Researcher: The target is a phage tail collar domain containing protein from an uncultured Caudovirales phage.

Target sequence: MAVNLSPVGNGFQFLSSTTPNVPLAGGYIYTYQAGSSTPQATYTDSTGATANTNPIVLGTDGRPPNEIWFLSGYNYKFVLTDASNNVIQTLDNLYGIIGTTPSVSAVPSGGIIMWSGSIGSIPSGYVLCNGSSGTPDLRDRFVVGAGNSYSVGNNGGFASSGVVTSSGTNNPLYYALAFIQKT

Starting minibinder: SLKRLVAEKLKNGEFTVSPEKPFKVYQIGDYRIAVQLDESDGKTALATIIKGNKAVEQIEGIRL

A model of the two together, with the target as the first chain:
């Protein structure tokens, strides 16, 4: 199953709340879906194959016995207790750690942006607007603002105006960028 | 088995969990039994059996 690393408990030694510098031996971490008391399992490693117990039982050293990984798509609430089940701390709204490149994009699905890199290096989550995969074919086209005289998806114009001048080229100075659509 | 005994104690009310007290720890011999209500349905519990400072078994979906 897809899992993300917990921001809490990995590499941690939990300490007694009443005796300084003493590990919280045998303490409990109860794990819930964020904002609720619905129990939610955590997982022992990045494979997501094996669930931790719930509660997670801290060892004699005050450490979790395994790593703590969150099921993807869930945020968590932890309730930390001592071995006598006295609540020490509640940590709500814990988000799983996503790698150095978050999958959350500022560009909504169907959004189109311009890409200055090569066609072969289009970022993951984007496709070239070439008419495939539900994209408009924007190659060799200018874009006009829709919403008044034009409806979204309209196309038109001519590849050539039919006007011929005797004095030179009609090509405005241009710079090509790829149009890519967020999937 | 100890798993069966724990489940029986939850079903017969000897061990209790409720929305007011949704997690408790009980003792059977040398074992601690951490019991937690599944508040999503309020009708099932899970129990973790602990010896020393190690969870040794877990029972899910105990009908209350």
């Amino acid at each position: 199953m897809a899992v993300n690393l917990s921001p809490v408990g990995n590499g941690f030694q939990f300490l007694s709340s009443t005796t300084p510098n003493v590990p919280l031996a045998g303490g409990y971490i109860y794990t819930y879906q964020a904002g609720s008391s619905t129990p939610q399992a955590t997982y022992t490693d990045s494979t997501g194959a094996t669930a931790n117990t719930n509660p997670i039982v801290l060892g004699t050293d005050g450490r979790p016995p395994n790593e703590i990984w969150f099921l993807s798509g869930y945020n968590y609430k932890f309730v930390l207790t001592d071995a006598s089940n006295n609540v020490i701390q509640t940590l709500d709204n814990l988000y799983g750690i996503i790698g150095t490149t978050p999958s959350v994009s500022a560009v909504p699905s169907g959004g189109i942006i311009m890409w200055s890199g090569s066609i072969g290096s289009i970022p993951s989550g984007y496709v070239l607007c070439n008419g495939s995969s539900g994209t408009p074919d924007l190659r060799d086209r200018f874009v006009v603002g829709a919403g008044n005289s034009y409806s979204v998806g309209n196309n038109g114009g001519f590849a050539s105006s039919g006007v011929v001048t005797s004095s030179g080229t009609n090509n405005p100075l241009y710079y090509a960028l790829a149009f890519i659509q967020k999937t | 088995s100890l798993k069966r005994l724990v489940a029986e104690k939850l079903k017969n009310g000897e061990f209790t969990v409720s929305p007011e007290k949704p997690f408790k720890v009980y003792q059977i011999g040398d074992y601690r039994i951490a019991v937690q209500l599944d508040e999503s349905d309020g009708k099932t519990a899970l129990a973790t059996i602990i010896k020393g400072n190690k969870a040794v078994e877990q029972i899910e979906g105990i009908r209350l």

Modeller: All structures and outcomes here are computed rather than measured, with each design judged at its predicted interface.

Researcher: Would a binder with L46V and Q58T be a stronger or a weaker candidate?

Modeller: Weaker, by prediction, and its placement becomes uncertain. Binder Leu46 lies against target Pro39 and Asn54, while binder Gln58 touches target Thr53 and hydrogen-bonds to the Asn54 backbone. Both replacements are shorter and may fall short of these partners.

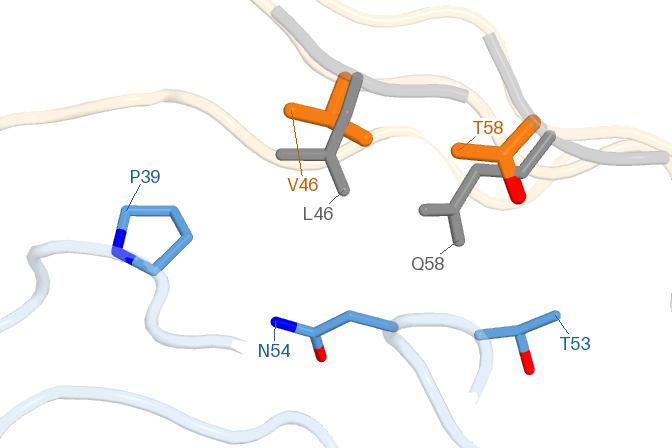
L46V and Q58T near target Pro39, Thr53 and Asn54, with old side chains gray, new ones orange and target residues blue. Only one of the repeated predictions is pictured each time, with dashes for its possible hydrogen bonds; the text counts only contacts that most of the models share.

Researcher: Do A7E, K24R and Q36L give better affinity than the incumbent, still the starting design?

Modeller: Yes, better predicted affinity, so all three carry forward. On the binder's second strand, Leu36 keeps glutamine's contacts with target Tyr30, Tyr32 and Pro39 and adds Asn54. A nonpolar side chain plausibly suits those rings, though the credit can't be assigned. Binder position 7, in the helix, stays out of steady contact, and position 24 still only grazes target Asn85, which binder Phe23 stops leaning on.

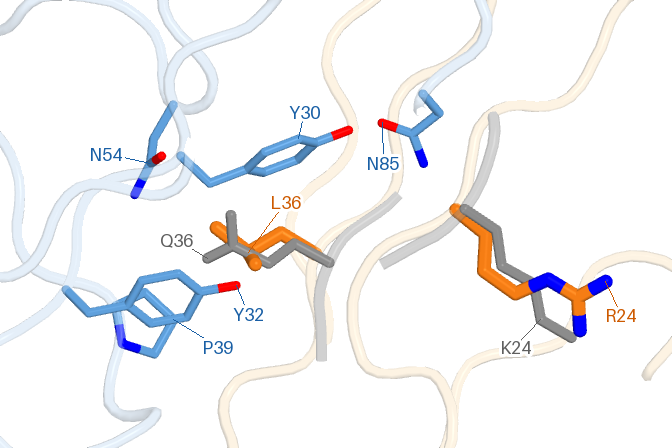
Q36L and K24R with target Tyr30, Tyr32, Pro39, Asn54 and Asn85.

Researcher: I'm deciding whether to order A34Q with Q58L. Does it bind better or worse?

Modeller: Much worse in the prediction, with no reliable placement. Binder Ala34 sits against target Pro55, where glutamine may not fit. Leucine at 58 also lacks the amide that bonds to the target's Asn54 backbone.

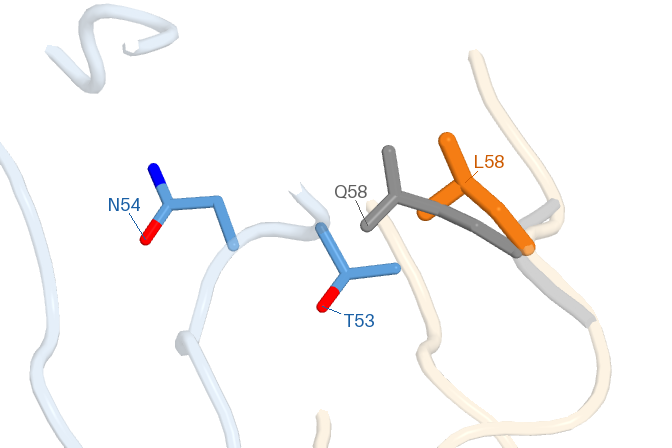
Q58L near target Thr53 and Asn54, with the variant overlaid on the earlier pose.

Researcher: What do T48Y and N53S do to affinity?

Modeller: They lower predicted affinity sharply and leave the binding position unresolved. Binder Thr48, on the third strand, touches target Thr53 and bonds to the Asn54 backbone, so tyrosine may crowd a close fit. Binder loop residue Asn53 rests on target Gly26 and Gly59 and bonds to Thr60, which serine might not reach.

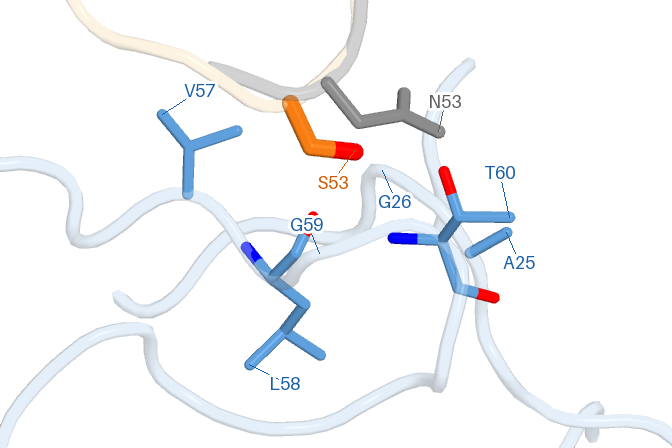
N53S near target Gly26, Gly59 and Thr60, with the variant overlaid on the earlier pose.

Researcher: Would L36Y make a stronger or a weaker candidate?

Modeller: Far weaker, the prediction suggests, with no dependable docking. Binder Leu36 nestles among target Tyr30, Tyr32, Pro39 and Asn54. This change stands alone, and the likely reading is that the space cannot take a large, rigid ring.

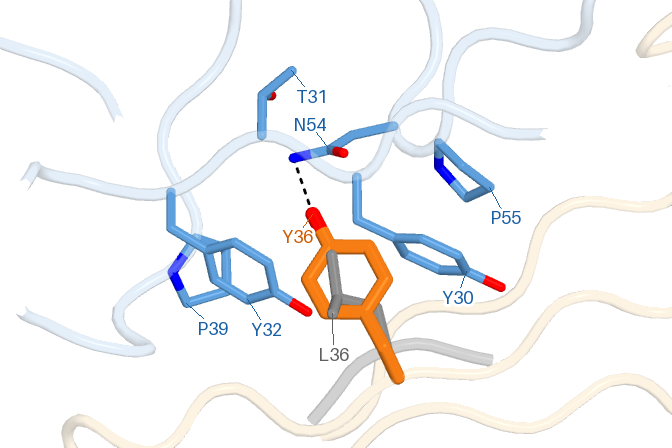
L36Y among target Tyr30, Tyr32, Pro39 and Asn54.

Researcher: Do I50D, K54F and A55Y improve on the incumbent's affinity?

Modeller: No, computed affinity is far poorer, and the binder finds no clear seat. Its Ile50 covers target Tyr28 and Val57, a greasy patch where aspartate's charge would probably be costly to bury. Binder Lys54 only brushes target Val57, and binder Ala55 meets target Thr53. The two new rings could contribute to the loss too.

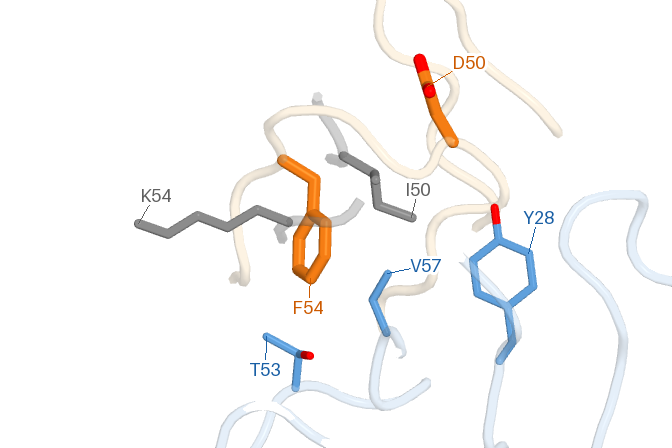
K54F and I50D near target Tyr28, Thr53 and Val57, with the variant overlaid on the earlier pose.

Researcher: If I order L46I with G52D, should I expect better or worse binding?

Modeller: Better; predicted binding improves, and this becomes the incumbent. The changed residues do little directly: binder Ile46 touches target Asn54 more lightly than leucine, and binder Asp52 skims target Thr60, where glycine has no steady contact. Elsewhere, binder Phe23 settles back against target Asn85, and binder Arg32 gains a hydrogen bond to the target's Gly26 backbone. The benefit may be indirect.

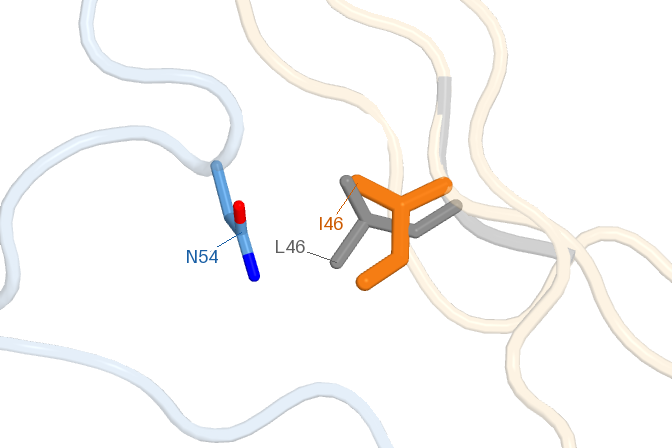
L46I beside target Asn54.

Researcher: What does Q58R do to affinity?

Modeller: It lowers it greatly in the model. Binder Gln58, on the fourth strand, touches target Thr53 and bonds to the Asn54 backbone, whereas arginine holds no steady contact. Arginine can donate hydrogen bonds too, so glutamine's length and neutral amide seem to matter.

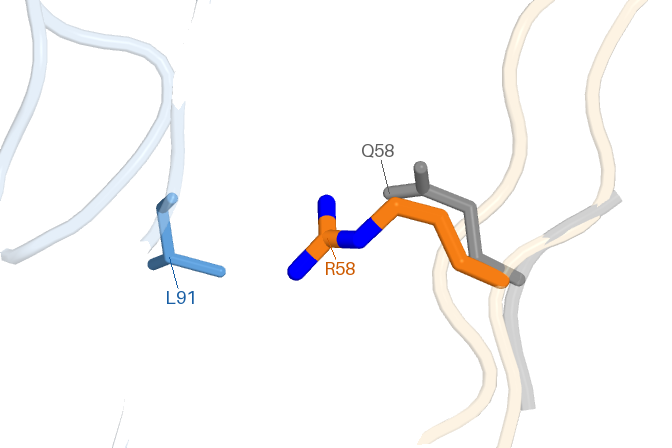
Q58R with target Leu91, with the old binder overlaid on the new pose.

Researcher: Is a candidate with F23Q, V25E and I46Q stronger or weaker?

Modeller: Much weaker, as modelled. On the binder's first strand, Phe23 contacts target Tyr30, Val79, Asn85 and Val87, and its backbone bonds to Asn85. Glutamine keeps none of that. Binder position 25 trades target Tyr28 and Asn85 for contact and a hydrogen bond with Ser84, while position 46 still just grazes target Asn54. Binder Arg32 also loses its bond to the target's Ala83 backbone. The first strand appears to slip.

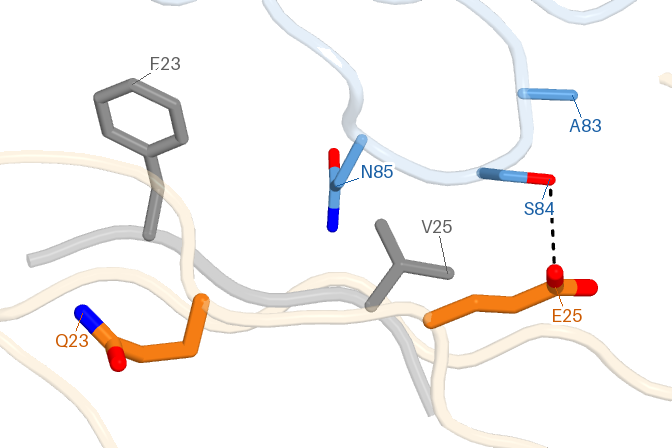
F23Q and V25E near target Ala83, Ser84 and Asn85, with the old binder overlaid on the new pose.

Researcher: Do T48S and Q58W give better affinity than the incumbent has?

Modeller: No, far poorer predicted affinity. Binder Ser48 keeps the bond to the target's Asn54 backbone but, lacking threonine's methyl, loses target Thr53. Binder Trp58 does the reverse, keeping Thr53 and losing the bond. Each does half the old job, and a new contact between binder Ile46 and target Pro39 doesn't compensate.

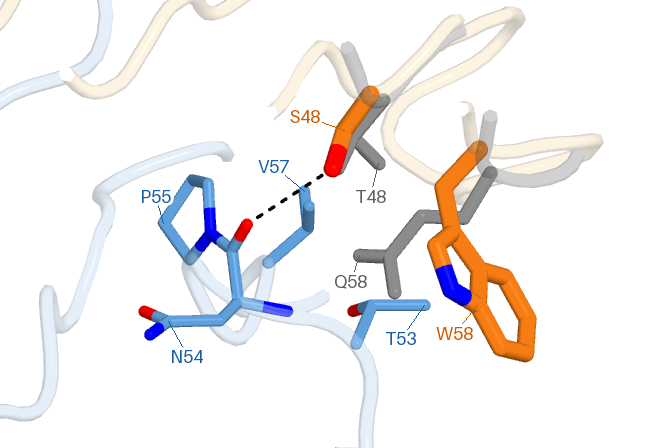
T48S and Q58W near target Thr53, Asn54, Pro55 and Val57.

Researcher: Suppose I order R32Q, T48Y and I50W together. Better or worse?

Modeller: Worse; predicted binding drops steeply, and no placement is trustworthy. Binder Arg32 hydrogen-bonds to target Tyr28 and the backbones of Gly26 and Ala83, a span glutamine is unlikely to cover. Large rings also replace the binder's compact Thr48 and Ile50, perhaps holding its third strand away from the target.

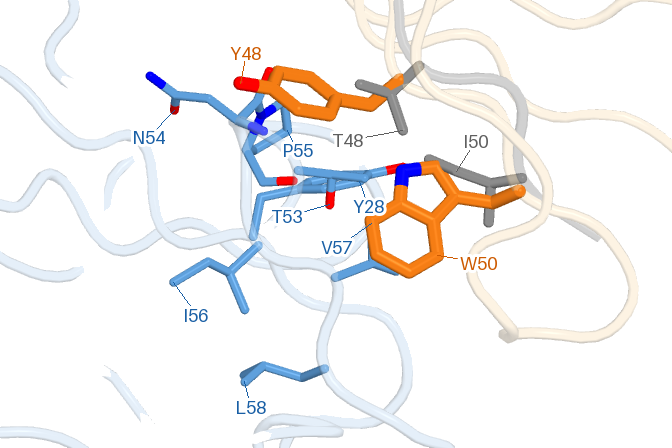
T48Y and I50W near target Tyr28, Thr53, Asn54 and Val57, with the variant overlaid on the earlier pose.

Researcher: How do V25M and Q58I affect affinity?

Modeller: They cut the computed affinity heavily, leaving the pose in doubt. Binder Val25 fits against target Tyr28 and Asn85, where methionine may be too long. Isoleucine at 58 can't supply the side-chain bond to the target's Asn54 backbone, which might be reason enough.

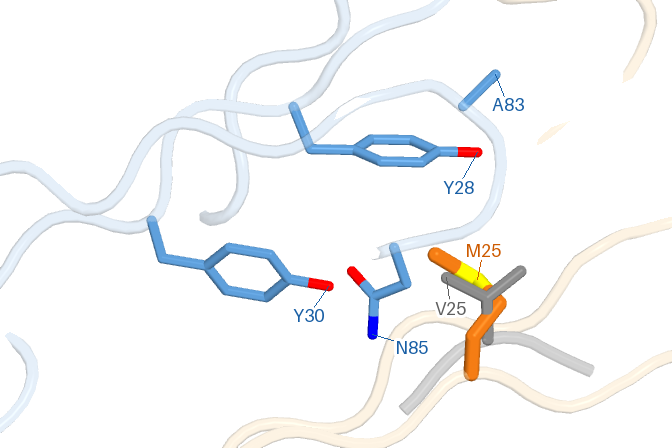
V25M near target Tyr28, Tyr30, Ala83 and Asn85.

Researcher: Would S1D with F23P be a stronger or a weaker candidate?

Modeller: Weaker, it seems from the prediction. Binder position 1 has no steady contact either way. Binder Pro23 keeps target Tyr30 and the backbone bond to Asn85, but gives up phenylalanine's other contacts. Binder Pro22 picks up target Val87, and binder Ile46 reaches target Pro39. However, the binder's Arg32, Leu36 and Asn53 lose the target's Gly26, Tyr32 and Gly59, respectively, suggesting a wider loosening.

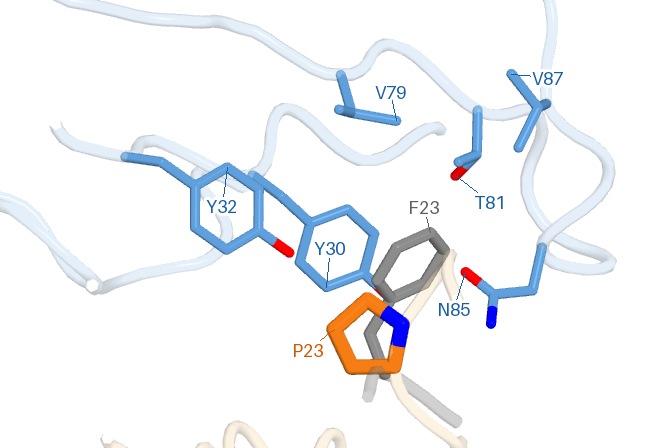
F23P near target Tyr30, Val79, Asn85 and Val87.

Researcher: Do L36Q, E39L and I50F yield better affinity?

Modeller: No, much poorer in the model, with no settled arrangement. Binder position 36 returns to a polar side chain among the target's rings, and loop position 39 loses its charge beside target Ser37. Phenylalanine may be too bulky where binder Ile50 meets target Tyr28 and Val57. Their shares of the loss can't be separated.

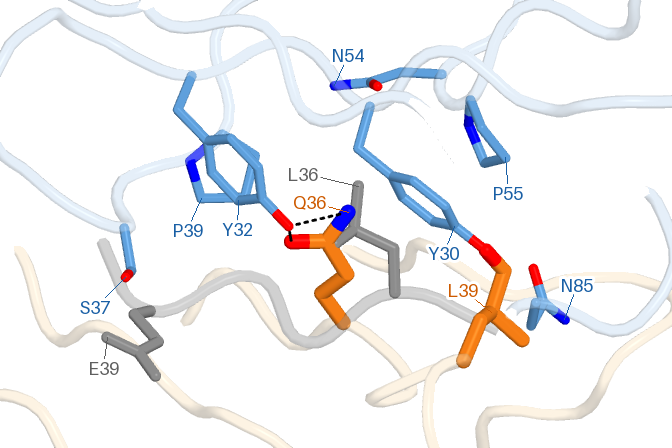
L36Q and E39L near target Tyr30, Tyr32, Ser37 and Pro39.

Researcher: I'm considering ordering F23S with N53F. Does it bind better or worse?

Modeller: Far worse, by prediction, and where it sits is unclear. Serine at binder position 23 is probably too small to cover target Tyr30. Phenylalanine at binder position 53 cannot make asparagine's bond to target Thr60, and may crowd Gly26 and Gly59.

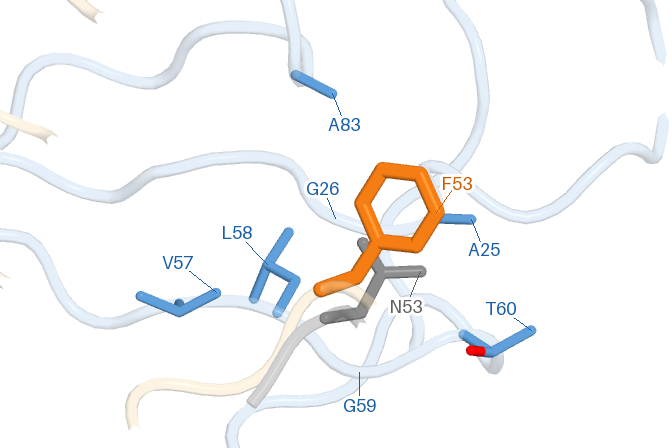
N53F near target Gly26, Gly59 and Thr60, with the variant overlaid on the earlier pose.

Researcher: What do F23M and L36H do to affinity?

Modeller: They lower it markedly, as computed. Binder Met23 retains target Tyr30, Val79 and the backbone bond to Asn85, but no longer rests against Asn85 or Val87. The more polar binder His36 keeps target Tyr30, Pro39 and Asn54 but loses Tyr32. Thinner coverage around the tyrosines may outweigh binder Ile46 gaining target Pro39.

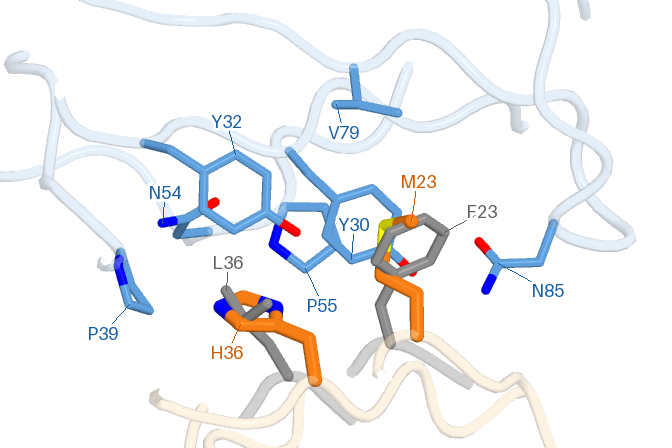
F23M and L36H near target Tyr30, Tyr32, Pro39, Val79 and Asn85.

Researcher: Would E39L alone be stronger or weaker?

Modeller: Weaker, the model suggests. Leucine touches target Ser37 just as binder Glu39 does, while binder Phe23 loses target Val79. The contacts don't really explain the drop, though a polar residue may be more comfortable beside a serine hydroxyl.

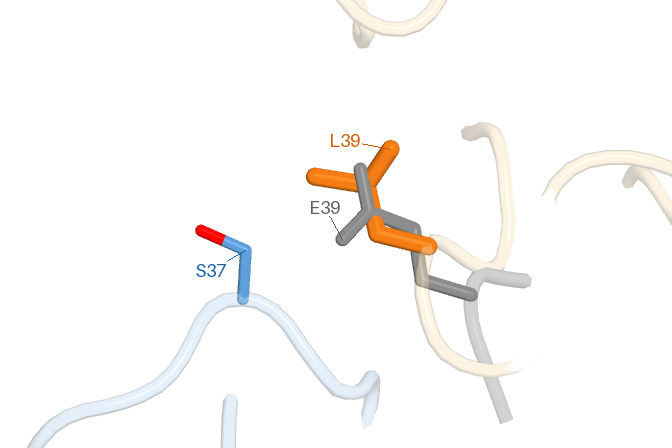
E39L beside target Ser37.

Researcher: Does F23R give better affinity than the incumbent has?

Modeller: Yes, better predicted affinity, and it is kept. Binder Arg23 gives up phenylalanine's packing against target Val79, Asn85 and Val87, but holds Tyr30 and the backbone bond to Asn85, and adds a hydrogen bond to Tyr32. Its long stem plausibly covers one tyrosine while its tip reaches the other. Glutamine, proline, serine and methionine, each tried alongside other changes, show no such bond.

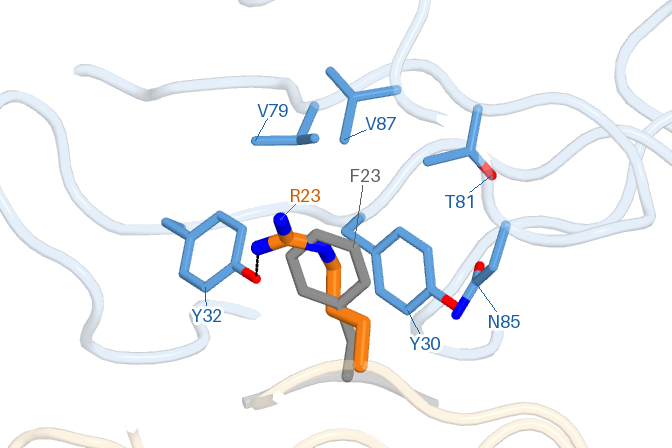
F23R near target Tyr30, Tyr32, Val79, Asn85 and Val87.

Researcher: Which design comes out best overall?

Modeller: That one, carrying A7E, F23R, K24R, Q36L, L46I and G52D. It is predicted to bind far better than the start, with a confidently modelled interface.

Final sequence: SLKRLVEEKLKNGEFTVSPEKPRRVYQIGDYRIAVLLDESDGKTAIATIIKDNKAVEQIEGIRL

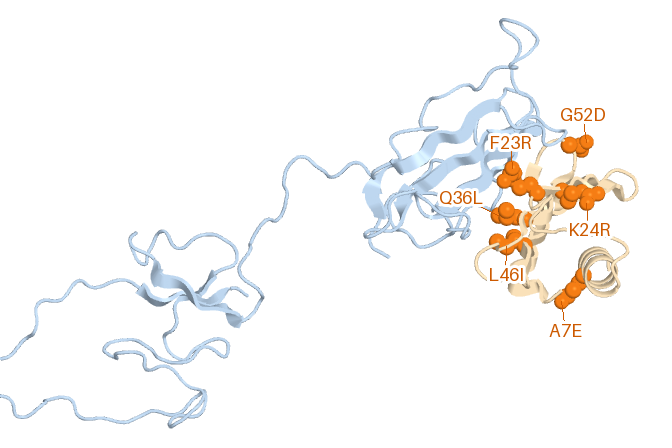
The final complex, with the target pale blue, the binder pale orange and side chains that differ from the start as orange spheres.

Researcher: What does this target want from a binder?

Modeller: The predictions favor compact nonpolar side chains over the target's tyrosines and prolines. Binder Leu36 sits among target Tyr30, Tyr32 and Pro39, and the binder's Val25, Ala34 and Ile50 surround target Tyr28.

Around these, they favor hydrogen-bonding groups of the right reach. Binder Arg23 bonds to target Tyr32, and binder Arg32 to target Tyr28 and the Gly26 backbone. The binder's Thr48 and Gln58 both hold the target's Asn54 backbone, while its Asn53 and Glu39 bond to target Thr60 and Ser37, respectively.

They disfavor tyrosine at binder position 36, leucine at 39 and arginine at 58, each tried alone, and every other candidate replacing Gln58 also loses ground. Large rings at 48, 50 or 53 and acidic residues at 25 or 50 look unwelcome too, though that evidence comes only from combined changes.